# Designing a minibinder for a Paenibacillus replication protein

The target is the bacteriophage lambda Replication protein O N-terminal domain-containing protein from Paenibacillus.

Target sequence: MMESDKNLEFPNEVVDFLGKRIPKEMIDVFTVIWNYRKDGINWTELTKTVGDRYKVEKALLVLETIGFVSVESTINKREKKYIPDETRGLQLAKFIRSQKEQPASEEPGYQE

Starting binder: SAFAKLSSKAQARFMQRLFRKIGKALWLMRKLFPEEGKGEPSFDDFEKQFRADGKELNQSEKDTDEVIEEVRNQ

This is the structural model for those sequences.
């Protein structure tokens, strides 16, 4: 039963609610993880790229708890790699992109 | 959506797990990012918005209400 939930998307309302409330610091960490999604990123490179170990620690705890980020271990190297969740990480990435293209303004027609 | 295609029982189980996940996430964000948590959204705000968007819980709402109350008491 729990296994059947792993690839199920969150309802759009959940992604919208959480995405609007995720701290900027967590968005910064998620964005780095997203940018390295092809191969994943290990702890050392993640903290180096973000530049703040404590920001990474806090952000990962929450992102993994929600399910936007997953941890994979390489069999041969015993190394943890952080990747976006296949389904739910994509939902957050799309949300973040939509916020950049549509500012908080509720009336996009005013841009003239 | 994939959620709408689930049986009523599967929908209820998913929402129960999801509410627990949301509650834990909000609690952690409040503790770990306290400056970001001022004006912090409550779980009640999410449930109200979720219901207002026309999402009604099905016949397993009673079990979901138990999970909601558990989250509120964290």

All structures and binding outcomes here are predictions, with no experimental measurements behind them.

## The first helix and its surroundings

How would L6→I, L26→K and E36→K change the binder's engagement with the target? They greatly weaken predicted engagement. In the starting binder, our baseline, L6 rests on target L8, L26 on target F17 and E36 on target P23. The variant has no reliable pose. A charge in place of leucine beside an aromatic ring is a plausible cost, but the edits cannot be separated.

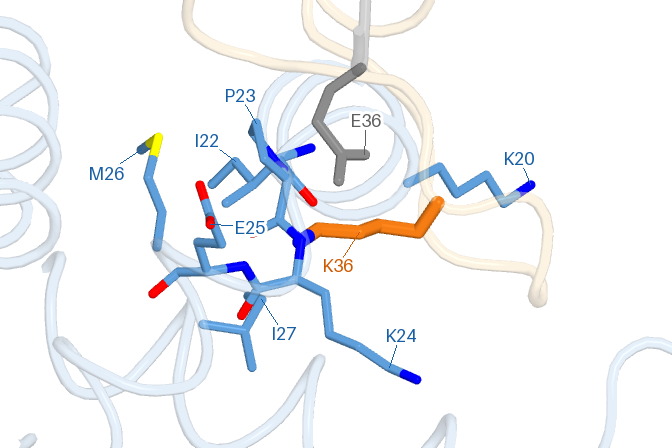
E36→K near target P23 and E25, with the variant laid onto the baseline pose, the old side chain gray, the new one orange and target residues blue. Throughout, dashed lines are the polar contacts of just the one model drawn; the description keeps to bonds found in a majority of the models.

F14→L, F46→M and F50→W: keep or toss? Toss; predicted binding worsens sharply. Binder F14 lies against target D5 and L8, and binder F46 against target F17, while F50 makes no lasting contact. The variant cannot be placed with confidence. Replacing these rings together might disturb the binder's own packing as well as the interface.

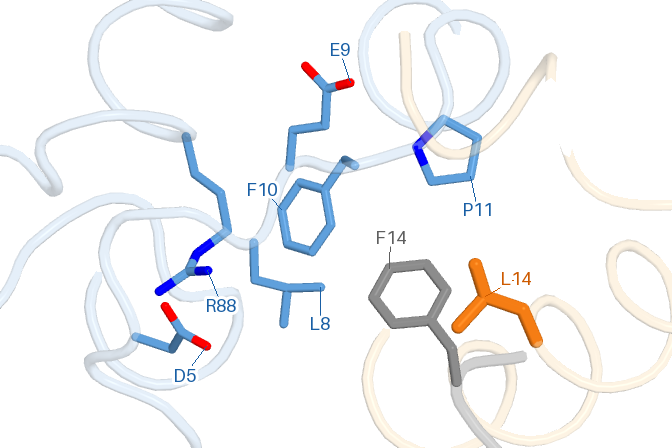
F14→L beside target D5, L8 and P11.

Are F33→I, F46→H and K55→S expected to increase affinity? No; a large decrease is expected. Binder F33 spreads across target P23, E25, M26 and K58, F46 meets target F17, and binder K55 has no steady partner. No dependable pose emerges, so the loss of nonpolar coverage is only a possible explanation.

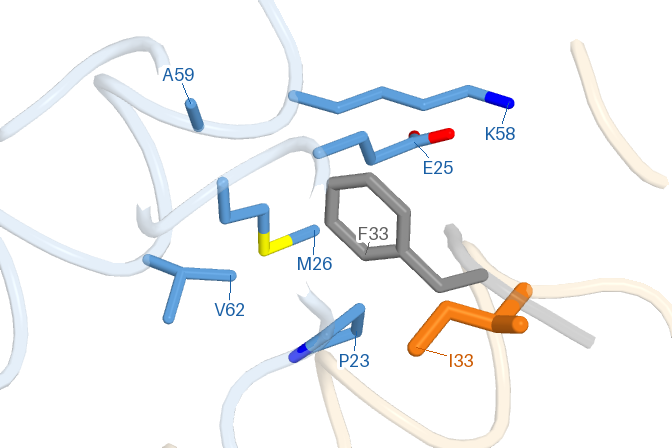
F33→I among target P23, E25, M26 and K58.

What would R17→V and F50→H do to engagement? They weaken it in the prediction. The binder's long R17 reaches target M2, which valine may be too short to do. Binder F50 has no steady target contact, so histidine there might act through the fold. The variant's placement is too uncertain to check either idea.

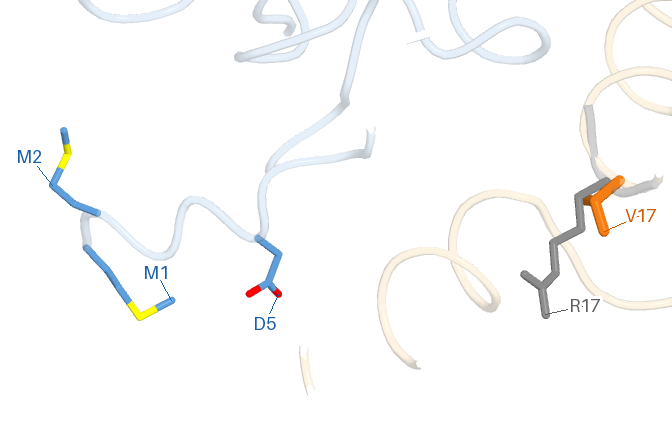
R17→V near target M1, M2 and D5.

## Around target L8 to P11

Should we keep or toss F3→Y and F14→M? Keep; predicted binding improves greatly, and both edits enter the baseline. Binder F3 only grazes target L8, whereas Y3 settles on target P11, a common pairing of aromatic ring and proline. Binder M14 holds target L8 but releases D5.

Elsewhere, binder S1 gains a hydrogen bond to target E9 and binder M15 meets target V14, while the binder's K24, E36 and F46 lose contacts. A better-seated binder N-terminus may explain the gain, though neither edit can claim it alone.

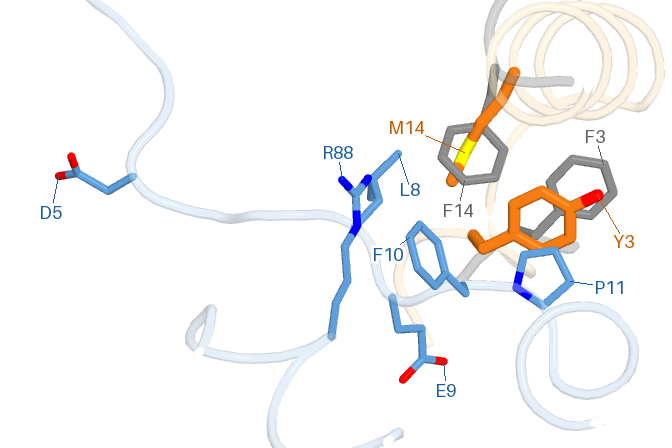
F14→M and F3→Y beside target L8, E9 and P11.

Should we expect higher affinity from M14→Y, L32→F and D65→E? No; a steep drop is expected. Binder Y14 adds a hydrogen bond to the backbone of target E9, F32 adds packing on target L61, and binder position 65 stays without a steady partner. Meanwhile, the binder's S1 and Y3 let go of target E9 and P11. That loss may outweigh the local gains, but which edit causes it is unclear.

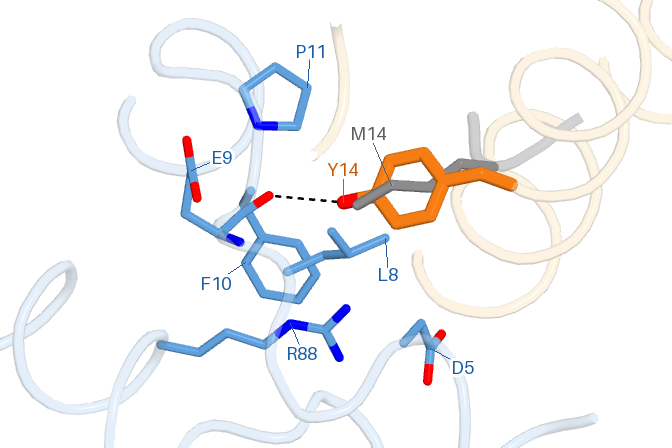
M14→Y near target L8, E9 and R88.

How would M14→F and M29→L alter engagement? They weaken modelled engagement severely. Binder F14 recovers target D5, while L29 keeps target P23, M26 and V62 but misses target I22, which methionine reaches. The pose shifts, and binder S1 and Y3 again lose their hold. Branched leucine may fit this pocket less well than flexible methionine, although it is not tested alone.

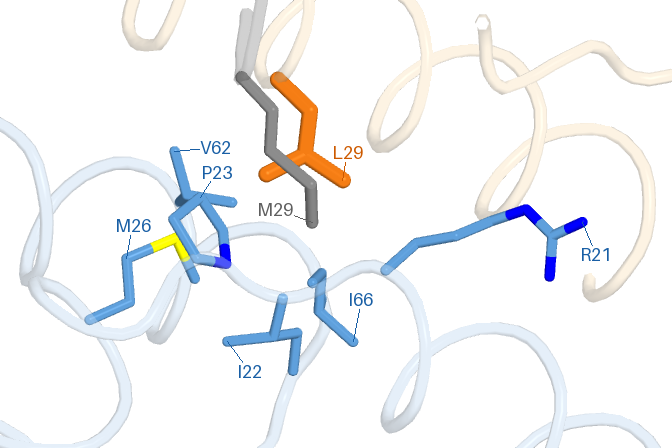
M29→L among target I22, P23, M26 and V62.

## The surface from target F17 to K58

A2→G with F33→L: keep or toss, binding-wise? Either; predicted binding is about the same, and the baseline stands. Binder position 2 only brushes the target with either residue. Binder L33 retains target P23, E25 and M26 while giving up K58 and A59, which suggests that a smaller hydrophobic side chain can do the essential work here.

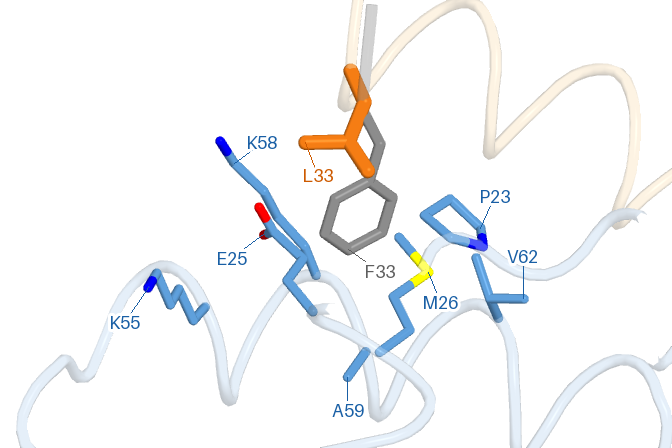
F33→L beside target P23, E25, M26 and K58.

Are L32→Q and F33→E expected to raise affinity? No; a decrease is expected. Binder Q32 still leans on target K58, but the backbone hydrogen bond is gone, and E33 has no stable contact. Glutamate probably suits this spot poorly, since it faces the target's nonpolar P23 and M26 and the like charge of E25.

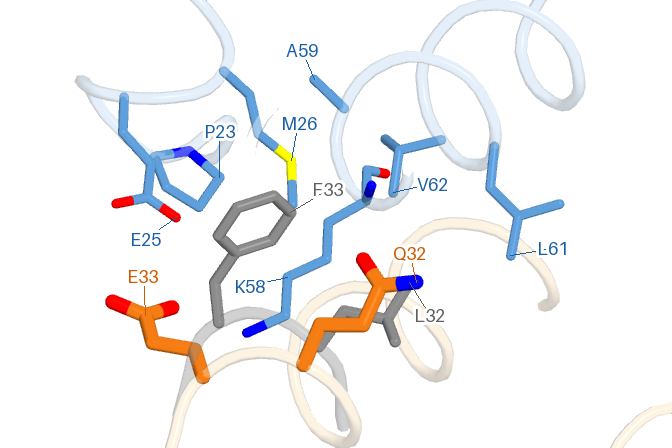
F33→E and L32→Q near target E25, M26 and K58.

How does engagement respond to K24→L and L26→I? It is predicted to stay roughly unchanged, and neither edit is carried forward. Binder L24 picks up target T65, and I26 preserves leucine's contacts with target F17 and R21. Some packing is lost elsewhere, including binder L28 against target L61. Position 26 seems to tolerate a similarly sized aliphatic residue.

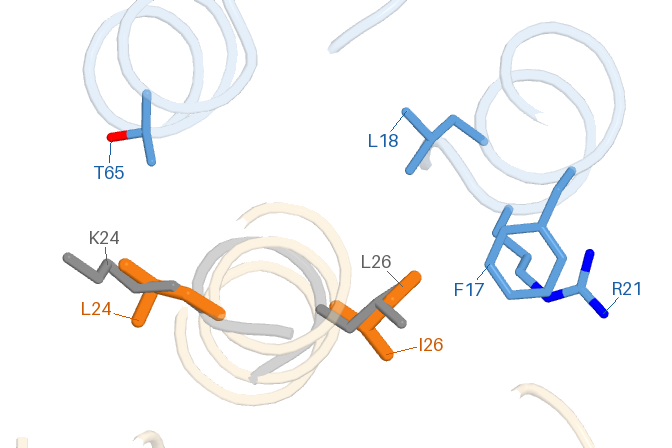
L26→I and K24→L beside target F17, R21 and T65.

Do we keep L26→K and L57→W, or toss them? Toss; computed binding is far worse. Binder W57 holds target F17 and adds V14. Binder K26, however, gives up packing on target F17 and R21 and brings a positive charge close to that arginine. Repulsion and lost packing are likely costs, though the bulky tryptophan may contribute.

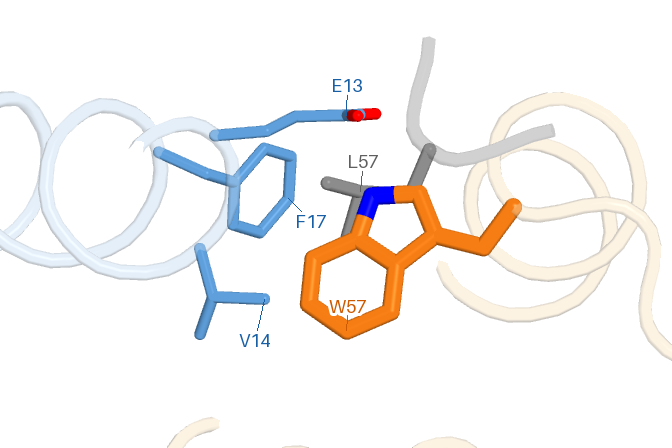
L57→W near target E13, V14 and F17.

Is affinity expected to rise with L18→F, M29→W and F33→W? No; it is expected to fall a long way. Binder F18 trades target V14 for L8 and P11, and W29 loses target I22. Binder W33 leaves the target's P23, E25 and M26 and lies on its K55 and K58. The larger rings appear unable to settle where the smaller side chains do.

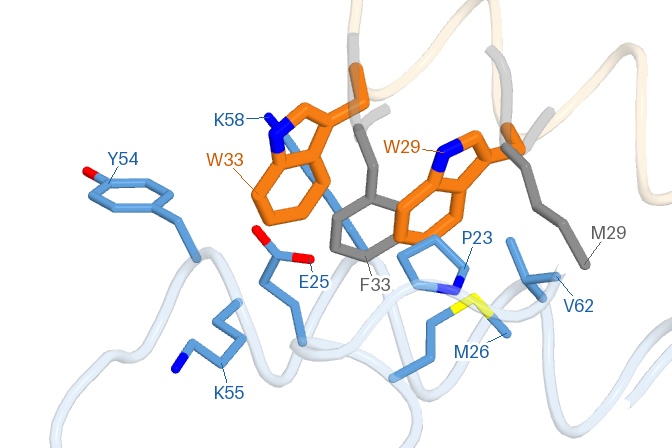
M29→W and F33→W among target P23, M26, K55 and K58.

What happens to engagement with M29→R and L32→Q? It becomes much weaker in the prediction. Binder R29 retains only target P23, abandoning the target's I22, M26 and V62. Binder Q32 keeps the backbone hydrogen bond to target K58 this time and also touches L61 and V62. Suspicion therefore falls mainly on arginine, whose charge is poorly matched to a hydrophobic pocket.

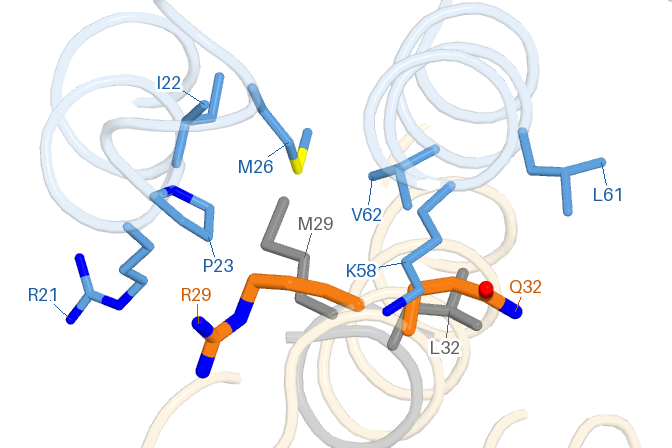
M29→R and L32→Q near target I22, P23, K58 and V62.

L26→Y plus L28→F: keep or toss? Toss; modelled binding deteriorates badly. Binder Y26 still meets target F17 and R21, but F28 loses target L61 and merely skims V62. Binder E56 also loses its salt bridge to target R21, and binder L18 parts from target V14. The added bulk may push neighbouring contacts apart.

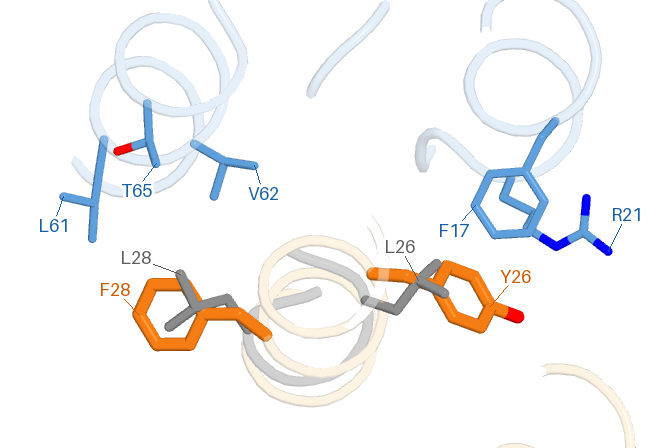
L26→Y and L28→F beside target F17, R21, L61 and V62.

## The neighbourhood of target R88

Would K21→E, E56→I and L57→R be expected to increase affinity? No; a large loss is expected. Binder K21 sits near the like charge of target R88, so reversing it looks attractive. But the other edits remove binder E56's salt bridge with target R21 and put a charge where binder L57 covers target F17. With no trustworthy pose, the reversal itself cannot be judged.

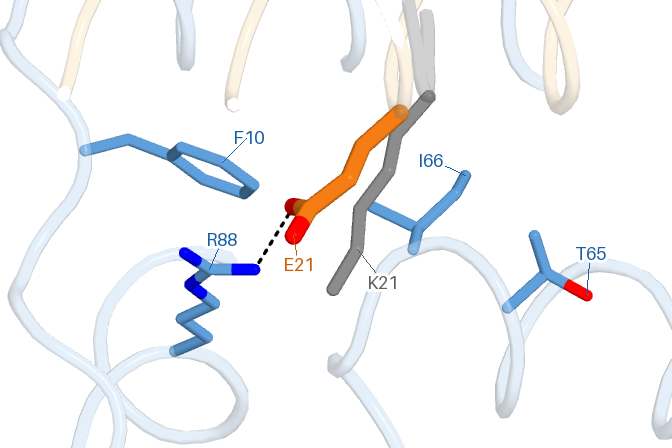
K21→E near target F10, I66 and R88.

How would L6→F and K21→I affect engagement? They are predicted to weaken it greatly. Binder I21 removes the like charge near target R88 and rests on target I66, while F6 loses even leucine's light touch on target L8. Binder S1 releases target E9, and binder M15 releases target V14. These losses may outweigh any relief from repulsion.

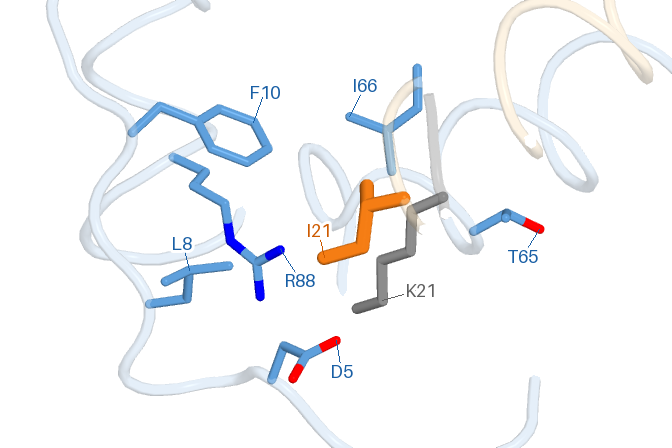
K21→I beside target T65, I66 and R88.

Are M14→Y, K24→R and E56→P worth keeping? Toss them; predicted binding is much poorer. In the baseline, binder M14 touches target L8, K24 has no steady partner, and E56 engages target F17 and R21. The variant yields no convincing pose. Proline removes the salt-bridging group and may distort the binder's second helix, making it a reasonable suspect.

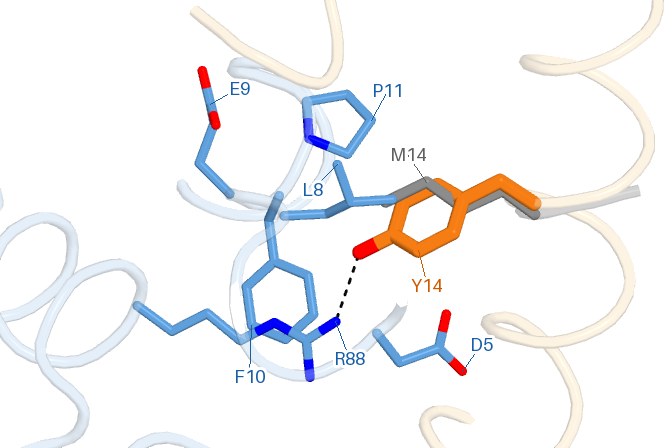
M14→Y near target D5, L8 and E9.

Are M14→Y, L32→F and V67→I expected to increase affinity? Yes, an increase is expected, and this variant becomes the baseline. Where methionine meets only target L8, binder Y14 covers target D5, L8 and P11, with hydrogen bonds to target R88 and the backbone of L8 and E9. Binder F32 loses the backbone hydrogen bond to target K58 but spreads over K58, L61 and V62. Binder Y3 gains a backbone hydrogen bond to target E9, and binder R17 a salt bridge with target D5.

The same Y14 and F32 fare far worse when accompanied by D65→E instead of V67→I. Neither of those third-helix positions steadily touches the target, so direct contacts do not explain the difference. An indirect effect on how the binder sits is possible.

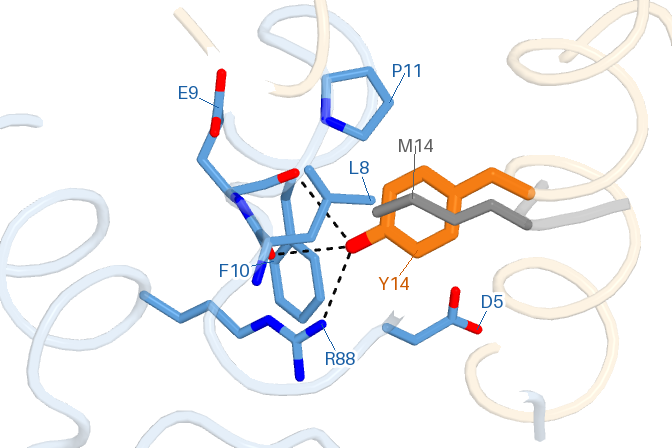
M14→Y among target D5, L8, E9, P11 and R88.

## The binder's loops and position 26

How would S1→H, L26→W and F33→N change engagement? They weaken predicted engagement, so the baseline stays. Binder H1 loses serine's hydrogen bond to target E9. Binder W26 keeps target R21 but trades F17 for the target's L18 and I22, and N33 only grazes target Y54 and K58. The last change echoes glutamate at position 33, suggesting that polar residues cannot hold this patch.

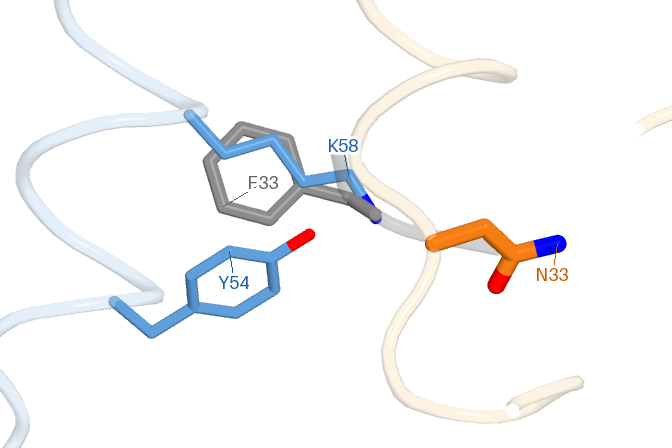
F33→N near target Y54 and K58, with the baseline binder laid onto the variant's pose.

## The whole interface

The best design carries F3→Y, F14→Y (by way of methionine), L32→F and V67→I, and its predicted binding is far better than the starting binder's.

Final binder: SAYAKLSSKAQARYMQRLFRKIGKALWLMRKFFPEEGKGEPSFDDFEKQFRADGKELNQSEKDTDEIIEEVRNQ

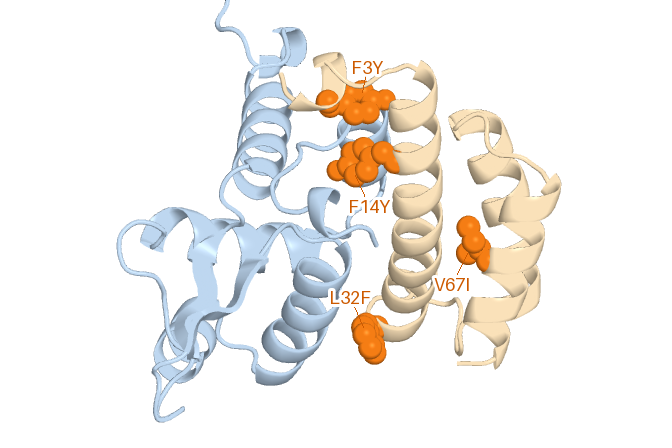
The final complex, with the target pale blue, the binder pale orange and side chains that differ from the start as orange spheres.

What does this target want from a binder? The predictions favor a hydrophobic face along the first helix, with binder L18 on target F10 and P11, binder I22 on target V14, F17 and L18, and leucine or isoleucine at position 26 against target F17 and R21. They favor methionine at 29 for the pocket of target I22, P23, M26 and V62, phenylalanine or leucine at 32 beside target K58, and either of those at 33 over target P23 and M26.

Around this face, the favored design seats binder S1 and Y3 on target E9 and P11, and uses tyrosine at 14 for both packing and hydrogen bonds, although its benefit depends on the accompanying edits. Binder R17 and E56 pair with the opposite charges of target D5 and R21.

The predictions disfavor variants with positive charges at binder positions 26 or 29, polar residues at 33, extra aromatic bulk at 18, 26, 28 or 29, or a loosened N-terminus. Because every variant combines edits, these preferences remain inferences about each position.